User: What surface does this nanobody cover on its target, a RidA family protein from Cellvibrio?

Target: MHKLLLMACLLTATGSFASDSNSIKRHELGSWERDIGYSGITEVNNQLYVSGVACSGKTMEEAVKSCYTNIQDILKKFNLTSEQIIKETIYTTDIDALIKVIPTRKSFFKPGQYPAATWVQVSRLYDPEHLLEVELIVQRN

Starting nanobody: DVQLQASGGGSVQAGGSLRLSCVASQNISNMISVGWYRQVPGSQRERVALIDYNGIYYAGSVEGRFTISRDNAKNSIYLQMNNLKPEDSAVYYCRALGAGLYWGQGTQVTVSS

Modelled complex:
């Protein structure tokens, strides 16, 4: 009776510690995130929820190249590739300009390995100087 | 709130140089972006140069002549303006974006031909 009660107490304490530390991982990509109140990436169940990557350029093509280069750099830090992007959402201030540069965006993926995608025009991004913002869900193996 | 104070404007002959400075009341290393804008009376404010986490961007009209920089230790943003032209005459404003959008008061740049 004494040994069973000690074993039950230890199992309960162990369970409490494990559940809190491993539910959601939060990764900071820039120090401004603490000041605004968001995480650059949250990770749960082997999926990374990547906050919008926002980009500028003289043209939409330059902004798209800049965005997807930065996305590749972020993925590389986590040992991930563009084939592991399962959802892509693009918010832009000029959807017609974005459509004209579909080949440029497409070139960042292997043929036949494209994410589920939504592309929409919005009236404004957080920084009015940005042309697009790309939000991702990425699957870790 | 972040307060920005711009200085370094003045009058200069065409071909001359000026250096603008902008001092922030708080640490600028936490900003998403910092930049310089200019405005001629009756026109919209125009982006001149911007630093964000993706790189440095210039208006085509100033590329190769102007250089934006920042010094996080001094909470300062700079614009080095070389080979100035009369069309560069404007009020120049510094800007920072973080948990809010902050503007400095303007500093006048006048370039005579």
């Amino acid at each position: 009776m004494h040994k069973l009660l000690l074993m039950a107490c230890l199992l309960t304490a162990t369970g409490s510690f494990a559940s809190d530390s491993n539910s959601i991982k939060r990764h900071e990509l820039g120090s401004w995130e603490r000041d605004i109140g968001y995480s650059g990436i949250t990770e749960v169940n082997n999926q990374l929820y990547v906050s919008g990557v926002a980009c500028s350029g003289k043209t939409m093509e330059e902004a798209v190249k800049s965005c997807y280069t930065n996305i590749q750099d972020i993925l590389k830090k986590f040992n991930l590739t563009s084939e592991q992007i399962i959802k892509e959402t693009i918010y832009t201030t000029d959807i017609d300009a974005l459509i004209k540069v579909i080949p440029t965006r497409k070139s960042f993926f292997k043929p036949g390995q494209y994410p589920a995608a939504t592309w929409v025009q919005v009236s404004r991004l957080y920084d009015p100087e940005h042309l697009l913002e790309v939000e991702l869900i990425v699957q870790r193996n | 709130d972040v307060q920005l104070q711009a200085s370094g404007g003045g009058s200069v002959q065409a071909g001359g140089s000026l250096r603008l400075s902008c001092v922030a009341s708080q640490n600028i290393s936490n900003m998403i972006s910092v930049g310089w804008y200019r405005q001629v009376p009756g026109s919209q404010r125009e982006r001149v140069a911007l630093i964000d986490y993706n790189g440095i961007y210039y208006a085509g009209s100033v590329e190769g002549r102007f250089t934006i920089s920042r010094d996080n230790a001094k909470n300062s943003i700079y614009l080095q303006m070389n080979n100035l032209k009369p069309e560069d005459s404007a009020v120049y404003y510094c800007r920072a974006l973080g948990a809010g959008l902050y503007w400095g008061q303007g500093t006048q740049v006048t370039v005579s031909s």

Model: It covers a hydrophobic patch of target Trp32, Ile36 and Tyr126, the acidic loop from Asp127 to His130, and the stretch from Ala54 to Lys58. All structures and binding changes here are predictions, not measurements. Numbering is sequential along each chain, not an antibody scheme.

User: Binder Met31 grazes target Trp32, binder Ile32 sits on the hydrophobic patch, and binder Leu101 has no steady contact. How do Met31 to Ser, Ile32 to Phe and Leu101 to Gln affect binding?

Model: The mutant is predicted to fall far below the parent, meaning the best design so far. It has no reliable pose, and no single edit can be blamed.

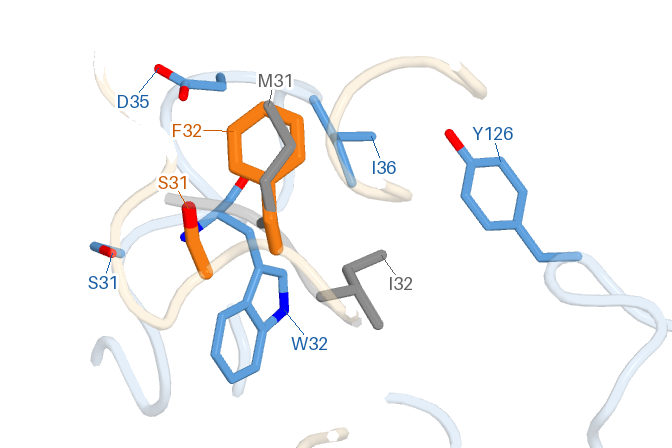
Met31 to Ser and Ile32 to Phe laid onto the parent's pose near target Trp32, Ile36 and Tyr126, with old side chains gray, new ones orange and target residues blue. These views use one predicted model apiece and draw its polar contacts as dashes; a bond that most other predictions lack is treated as absent in the text.

User: Binder Asn30 hydrogen-bonds to target Ser31 and Asp35, and binder Asp52 to target His130. Would Asn30 to His, Ile32 to Tyr and Asp52 to His be preferred?

Model: No, the parent is predicted to bind better. The mutant's placement is uncertain, so contacts cannot explain why.

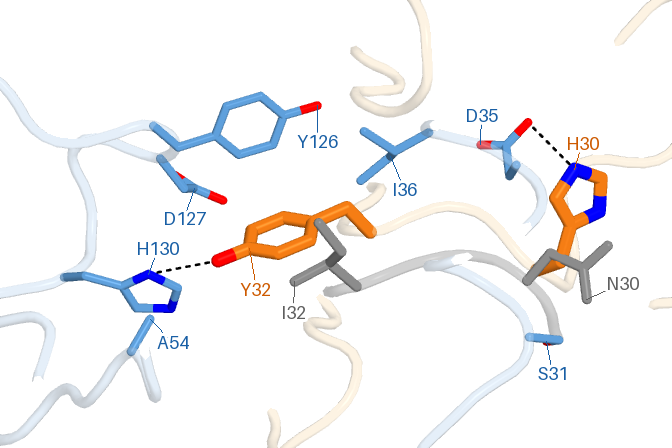
Ile32 to Tyr and Asn30 to His, near target Ser31, Asp35 and Tyr126.

User: Binder Asn54 hydrogen-bonds to target Asn70 and the Ala54 backbone. Estimate the effect of Asn54 to Gly with Ile32 to Tyr.

Model: The pair is expected to impair binding, and no dependable pose emerges. Removing an amide or bringing a hydroxyl onto the hydrophobic patch might be responsible.

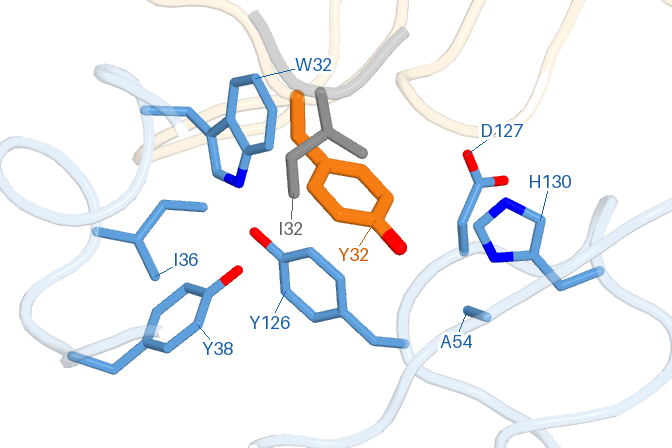
Ile32 to Tyr, near target Trp32, Ile36 and Tyr126.

User: Binder Tyr53 touches target Trp32 and hydrogen-bonds to the Ala54 backbone. Binder Leu97 rests on target Tyr126 and Asp127, while binder Ile28 lacks a steady partner. Do Ile28 to Leu, Tyr53 to Phe and Leu97 to Phe leave affinity intact?

Model: No, predicted affinity drops. Without a trustworthy pose, the cause stays open.

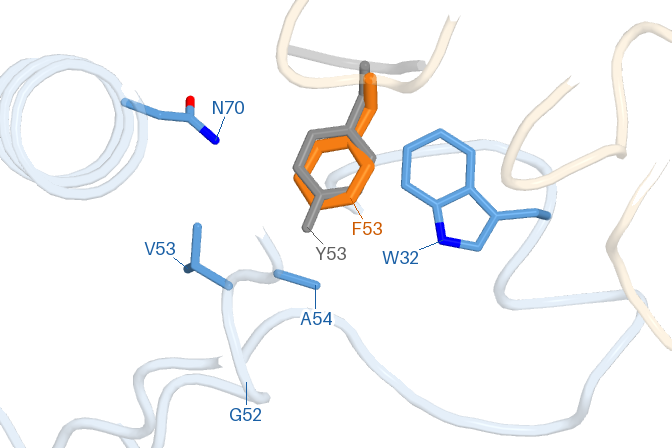
Tyr53 to Phe, near target Trp32, Ala54 and Asn70.

User: Does Ile32 to Asn alone, at the contact with target Trp32, Ile36 and Tyr126, make a better binder?

Model: No, it is predicted to be far worse, with no settled pose. A polar amide probably gives up water against this patch without finding good hydrogen-bond partners.

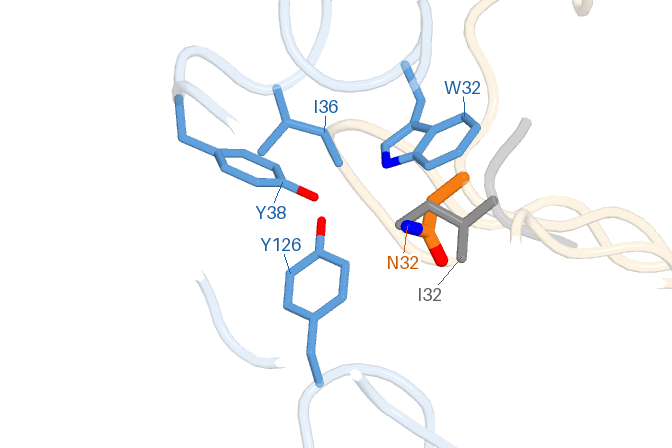
Ile32 to Asn, near target Trp32, Ile36 and Tyr126.

User: Evaluate Asn30 to His with Asn54 to Met, replacing the amides that bond to target Ser31, Asp35, Ala54 and Asn70.

Model: Predicted binding roughly matches the parent, which stays. Binder His30 keeps a hydrogen bond to target Asp35, and binder Met54 leans on target Asn70. Elsewhere, a contact with target Pro128 appears while hydrogen bonds to target Asp127 and Glu129 disappear. Neither asparagine seems indispensable.

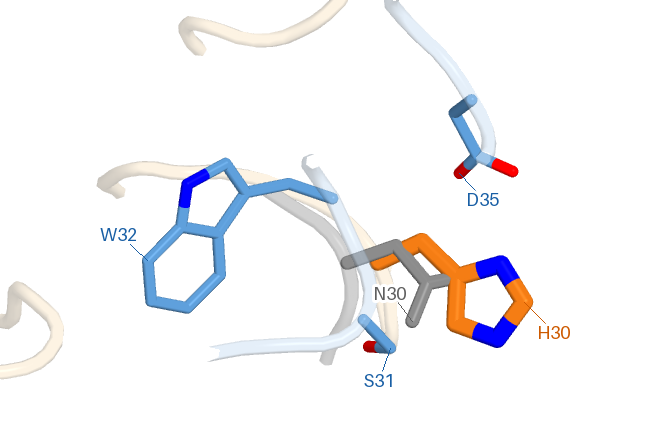
Asn30 to His, near target Ser31, Trp32 and Asp35.

User: Binder Tyr57 lies against target Ser56 and Gly57, and binder Tyr58 brushes target Lys58. Would Ile32 to Val, Tyr57 to Trp and Tyr58 to Asp be preferred?

Model: No, the predictions favor the parent. The mutant cannot be placed reliably, and the three effects cannot be separated.

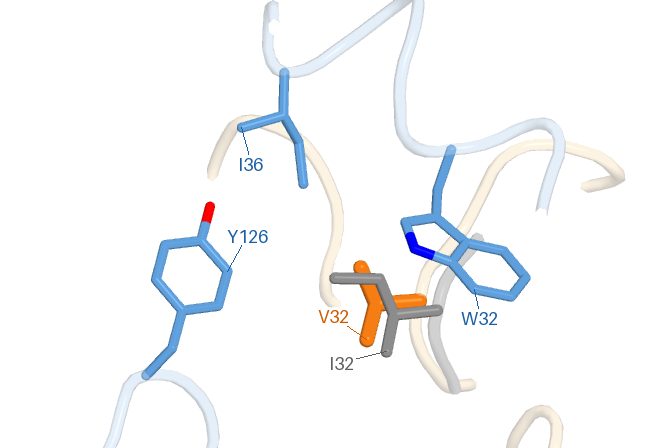
Ile32 to Val, near target Trp32, Ile36 and Tyr126.

User: In the binder's CDR3, Leu97 touches target Tyr126 and Asp127, while Leu101 has no lasting contact. Estimate the effect of Leu97 to Met with Leu101 to Met.

Model: Predicted binding improves, and this mutant becomes the parent. Binder Met97 keeps both contacts, and binder Met101 reaches target Pro128. Flexible, unbranched methionine may follow this loop more closely, though neither edit is isolated.

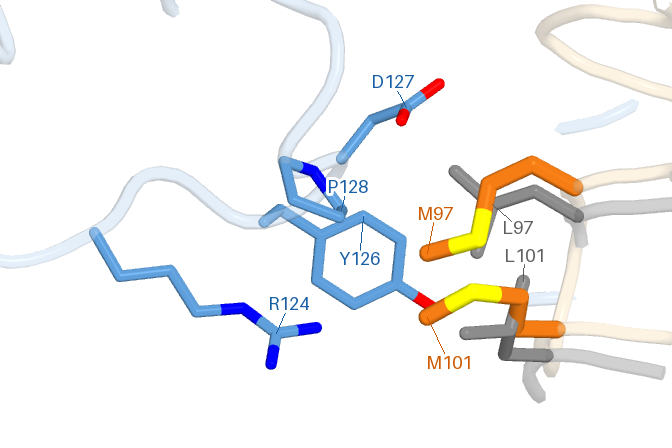
Leu97 to Met and Leu101 to Met, near target Tyr126, Asp127 and Pro128.

User: Binder Met31 only grazes target Trp32. Does Met31 to Ile leave affinity intact?

Model: No, predicted affinity falls sharply, and no convincing pose remains. So slight a contact does not explain this. A side chain branched near the backbone might distort CDR1.

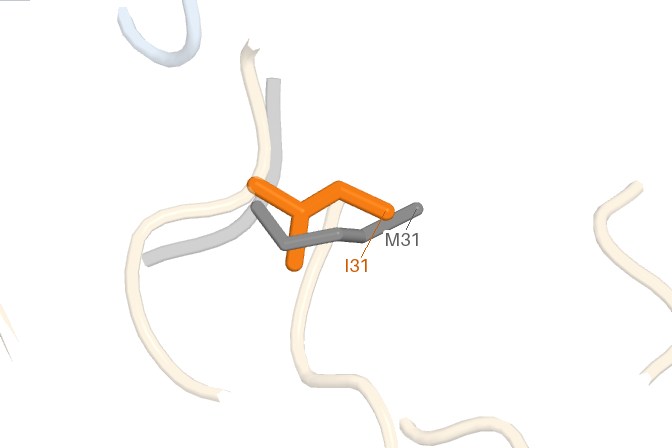
Met31 to Ile laid onto the parent's pose, with no target residue close enough to draw.

User: Binder Ala99 rests against target Asp35. Is the Ala99 to Trp mutant the better binder?

Model: No, it is predicted to be worse. Binder Trp99 touches target Ile36 and makes a backbone hydrogen bond to target Tyr126. These contacts do not explain the loss, though the large ring may fit awkwardly.

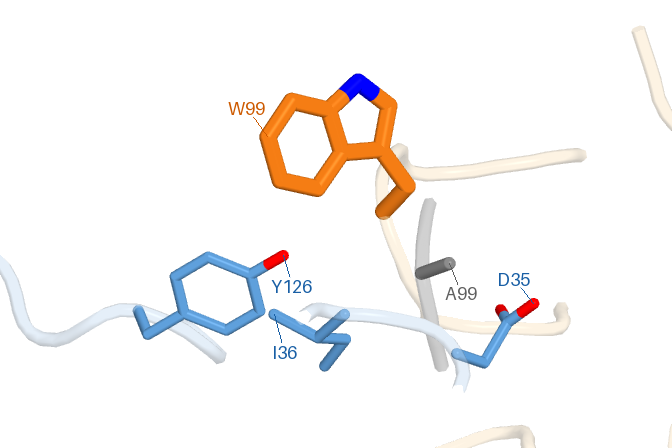
Ala99 to Trp, near target Asp35, Ile36 and Tyr126.

User: Binder Ile32 spans the hydrophobic patch, and binder Tyr53 touches target Trp32 and Ala54, bonding to the latter's backbone. Evaluate Ile32 to Pro with Tyr53 to Phe.

Model: The mutant is expected to underperform the parent. Binder Pro32 reaches only target Trp32, and binder Ser29 loses its backbone bond to target Ser31. Binder Phe53 touches target Trp32, Ala54 and His130 without the hydrogen bond. Reduced patch coverage or the lost bonds could be responsible.

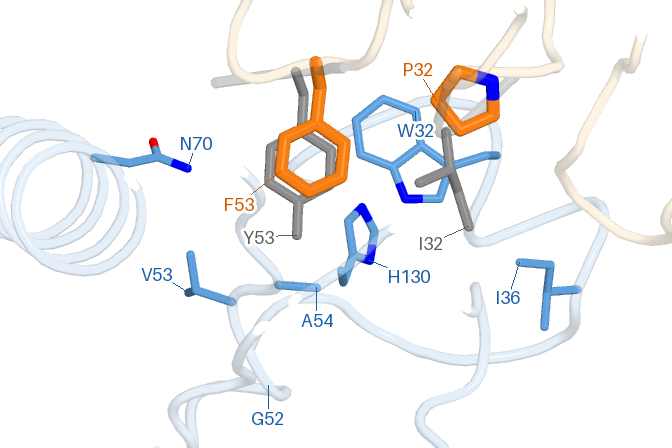
Tyr53 to Phe and Ile32 to Pro, near target Trp32, Ile36 and Ala54.

User: Binder Met101 sits against target Pro128. Would Met101 to Phe be preferred?

Model: No, the parent is predicted to bind far better. The mutant has no reliable pose, but a rigid ring may not fit where leucine and methionine do.

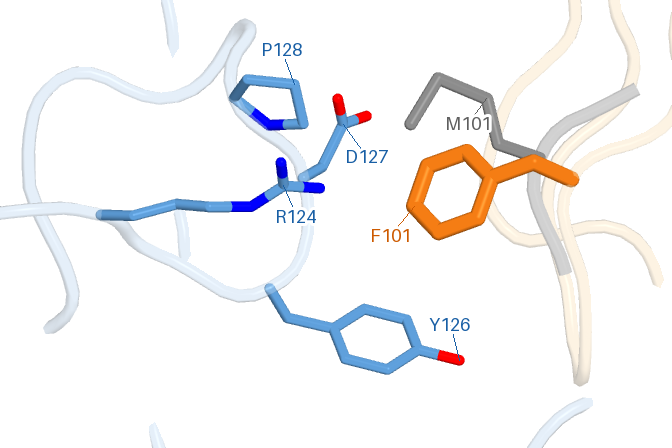
Met101 to Phe, near target Arg124, Tyr126 and Pro128.

User: Binder Asp52, Tyr57 and the Gly98 backbone hydrogen-bond to target His130, Ser66 and Tyr126, respectively. Estimate the effect of Asp52 to Ala, Tyr57 to Phe and Gly98 to Val.

Model: Predicted binding is severely impaired, leaving the pose uncertain. Two hydrogen-bonding groups are removed and valine may strain CDR3, so any of the edits could contribute.

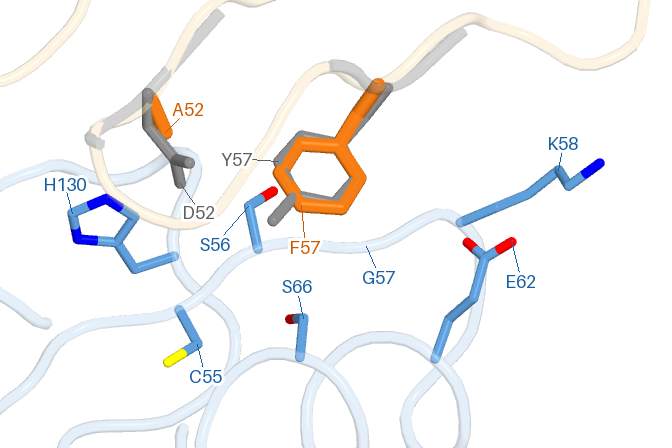
Tyr57 to Phe and Asp52 to Ala, near target Ser56, Ser66 and His130.

User: Binder Tyr53 covers target Trp32 and Ala54, and binder Tyr57 covers target Ser56 and Gly57. Do Tyr53 to Ile, Tyr57 to Leu and Gly98 to Pro leave affinity intact?

Model: No, computed affinity drops steeply, with no dependable pose. Losing two rings could matter, as could proline's constraint on the backbone that bonds to target Tyr126.

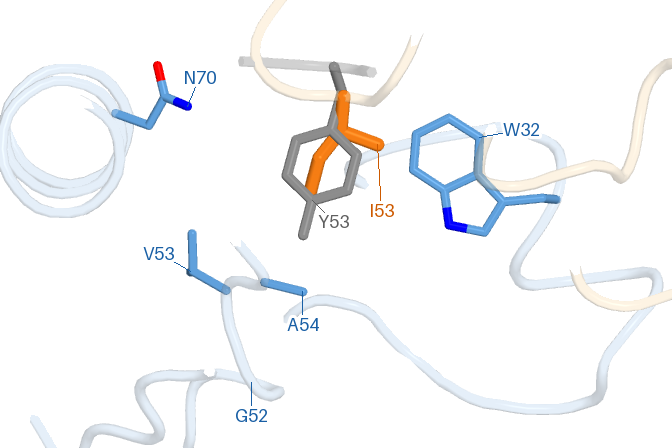
Tyr53 to Ile, near target Trp32, Ala54 and Asn70.

User: Binder Gly55, in CDR2, makes no consistent contact. Is the Gly55 to Lys mutant the better binder?

Model: Yes, it is predicted to be better and becomes the parent. Binder Lys55 only skims target Ser66 and Asn70. Binder Asp52 replaces binder Arg47 in bonding to target Ser56, but sits near the like charge of target Asp127. Both hydrogen bonds to the target's Ala54 backbone disappear. These mixed changes do not clearly explain the gain.

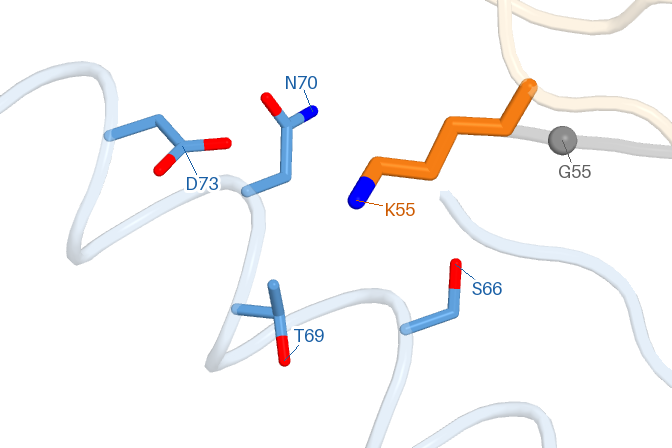
Gly55 to Lys, near target Ser66, Asn70 and Asp73.

User: Binder Asp52 bonds to target Ser56 and His130, binder Tyr57 contacts target Ser56, Gly57 and Ser66, and binder Ala99 touches target Asp35 and Ile36. Evaluate Asp52 to Glu, Tyr57 to Val and Ala99 to Leu.

Model: The mutant is predicted to outperform the parent and replaces it. Binder Glu52 bonds to and rests on target His130, binder Leu99 keeps alanine's partners, and binder Val57 has no steady contact. Binder Lys55 gains a salt bridge to target Asp73, and binder Asn54 meets target Trp32. These gains may outweigh lost polar links to target Asp127 and Glu129.

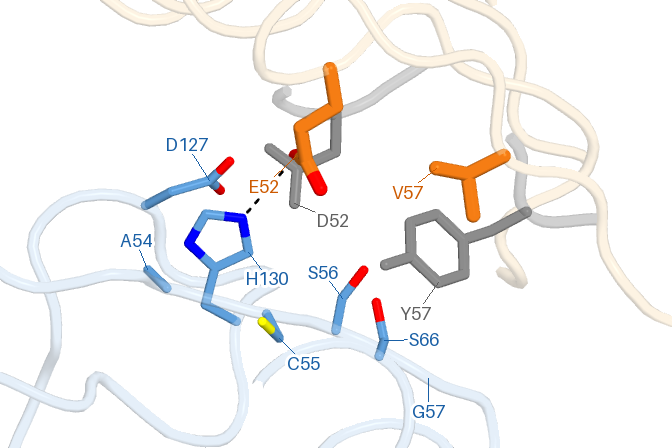
Asp52 to Glu and Tyr57 to Val, near target Ser56, Gly57 and His130.

User: Binder Arg95 forms a salt bridge with target Asp127, while binder Ile32 and Gly98 both contact target Tyr126. Would Ile32 to Leu, Arg95 to Gly and Gly98 to Ala be preferred?

Model: No, the parent is expected to bind far better. The mutant lacks a credible pose. Removing the salt bridge is a plausible cause, but it is not isolated.

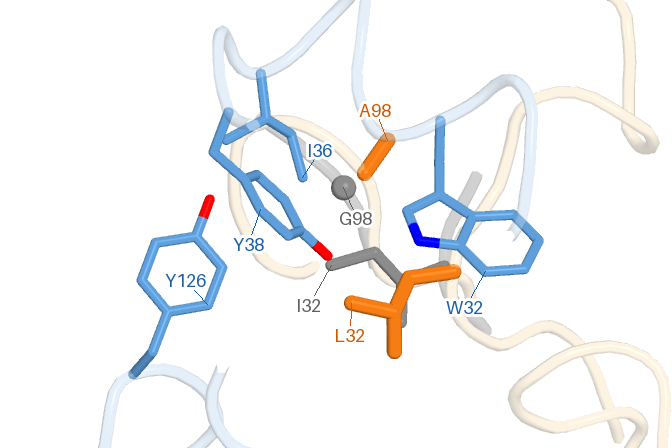
Ile32 to Leu and Gly98 to Ala, near target Trp32, Ile36 and Tyr126.

User: Binder Ile32 covers the hydrophobic patch, binder Glu52 meets target His130, and binder Leu99 touches target Asp35 and Ile36. Estimate the effect of Ile32 to Phe, Glu52 to Asp and Leu99 to Ala.

Model: Predicted binding improves, making this the parent. Binder Phe32 spans the patch and also reaches target Asp127. Binder Asp52 bonds to target Ser56 and His130, and the binder's Ala99 backbone to target Tyr126. Hydrogen bonds to target Ser31 and Glu129 return, while binder Lys55 loses target Asn70 and Asp73.

Phenylalanine may suit its aromatic neighbors, although three edits share the result. Its earlier poor showing may reflect the accompanying edits at binder positions 31 and 101, both sensitive to change.

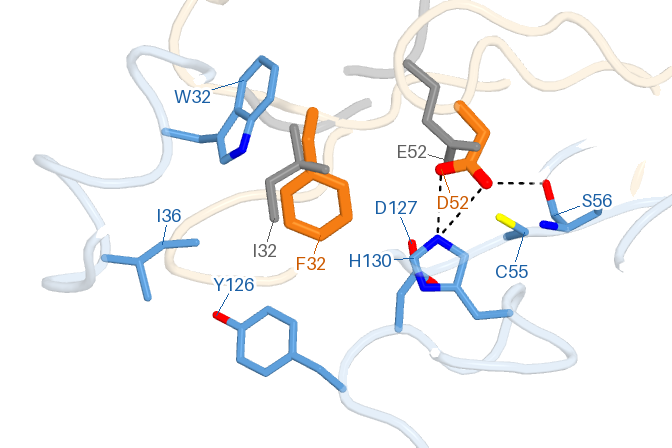
Ile32 to Phe and Glu52 to Asp, near target Trp32, Ser56, Tyr126 and His130.

User: Which design is best overall?

Model: That last mutant, which is predicted to bind far better than the start, with a confidently modelled interface. It carries Ile32 to Phe, Gly55 to Lys, Tyr57 to Val, Leu97 to Met and Leu101 to Met.

Final nanobody: DVQLQASGGGSVQAGGSLRLSCVASQNISNMFSVGWYRQVPGSQRERVALIDYNKIVYAGSVEGRFTISRDNAKNSIYLQMNNLKPEDSAVYYCRAMGAGMYWGQGTQVTVSS

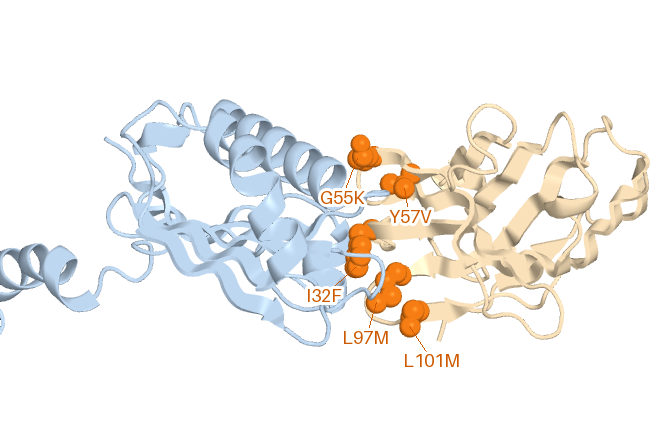
The final complex, with the target pale blue, the binder pale orange and side chains that differ from the start as orange spheres.

User: What does this target want from a binder?

Model: The predictions favor a hydrophobic side chain at binder position 32 that spans target Trp32, Ile36 and Tyr126, with phenylalanine in the best combination. They also favor the methionine pair at binder positions 97 and 101 along target Tyr126 to Pro128, and lysine at binder position 55. Binder position 57 need not be aromatic.

Around that core, the best design keeps binder Tyr53 on target Trp32, an acid at binder position 52 bonding to target His130, and the binder's Gly98 backbone bonding to target Tyr126. Binder Arg95, Arg47 and Glu63 pair with target Asp127, Glu129 and Lys58, respectively. None of these surrounding positions is tested alone.

In the binder, the predictions argue against polar asparagine at 32, bulky rings at 99 and 101, and isoleucine in place of Met31, even though that methionine hardly meets the target.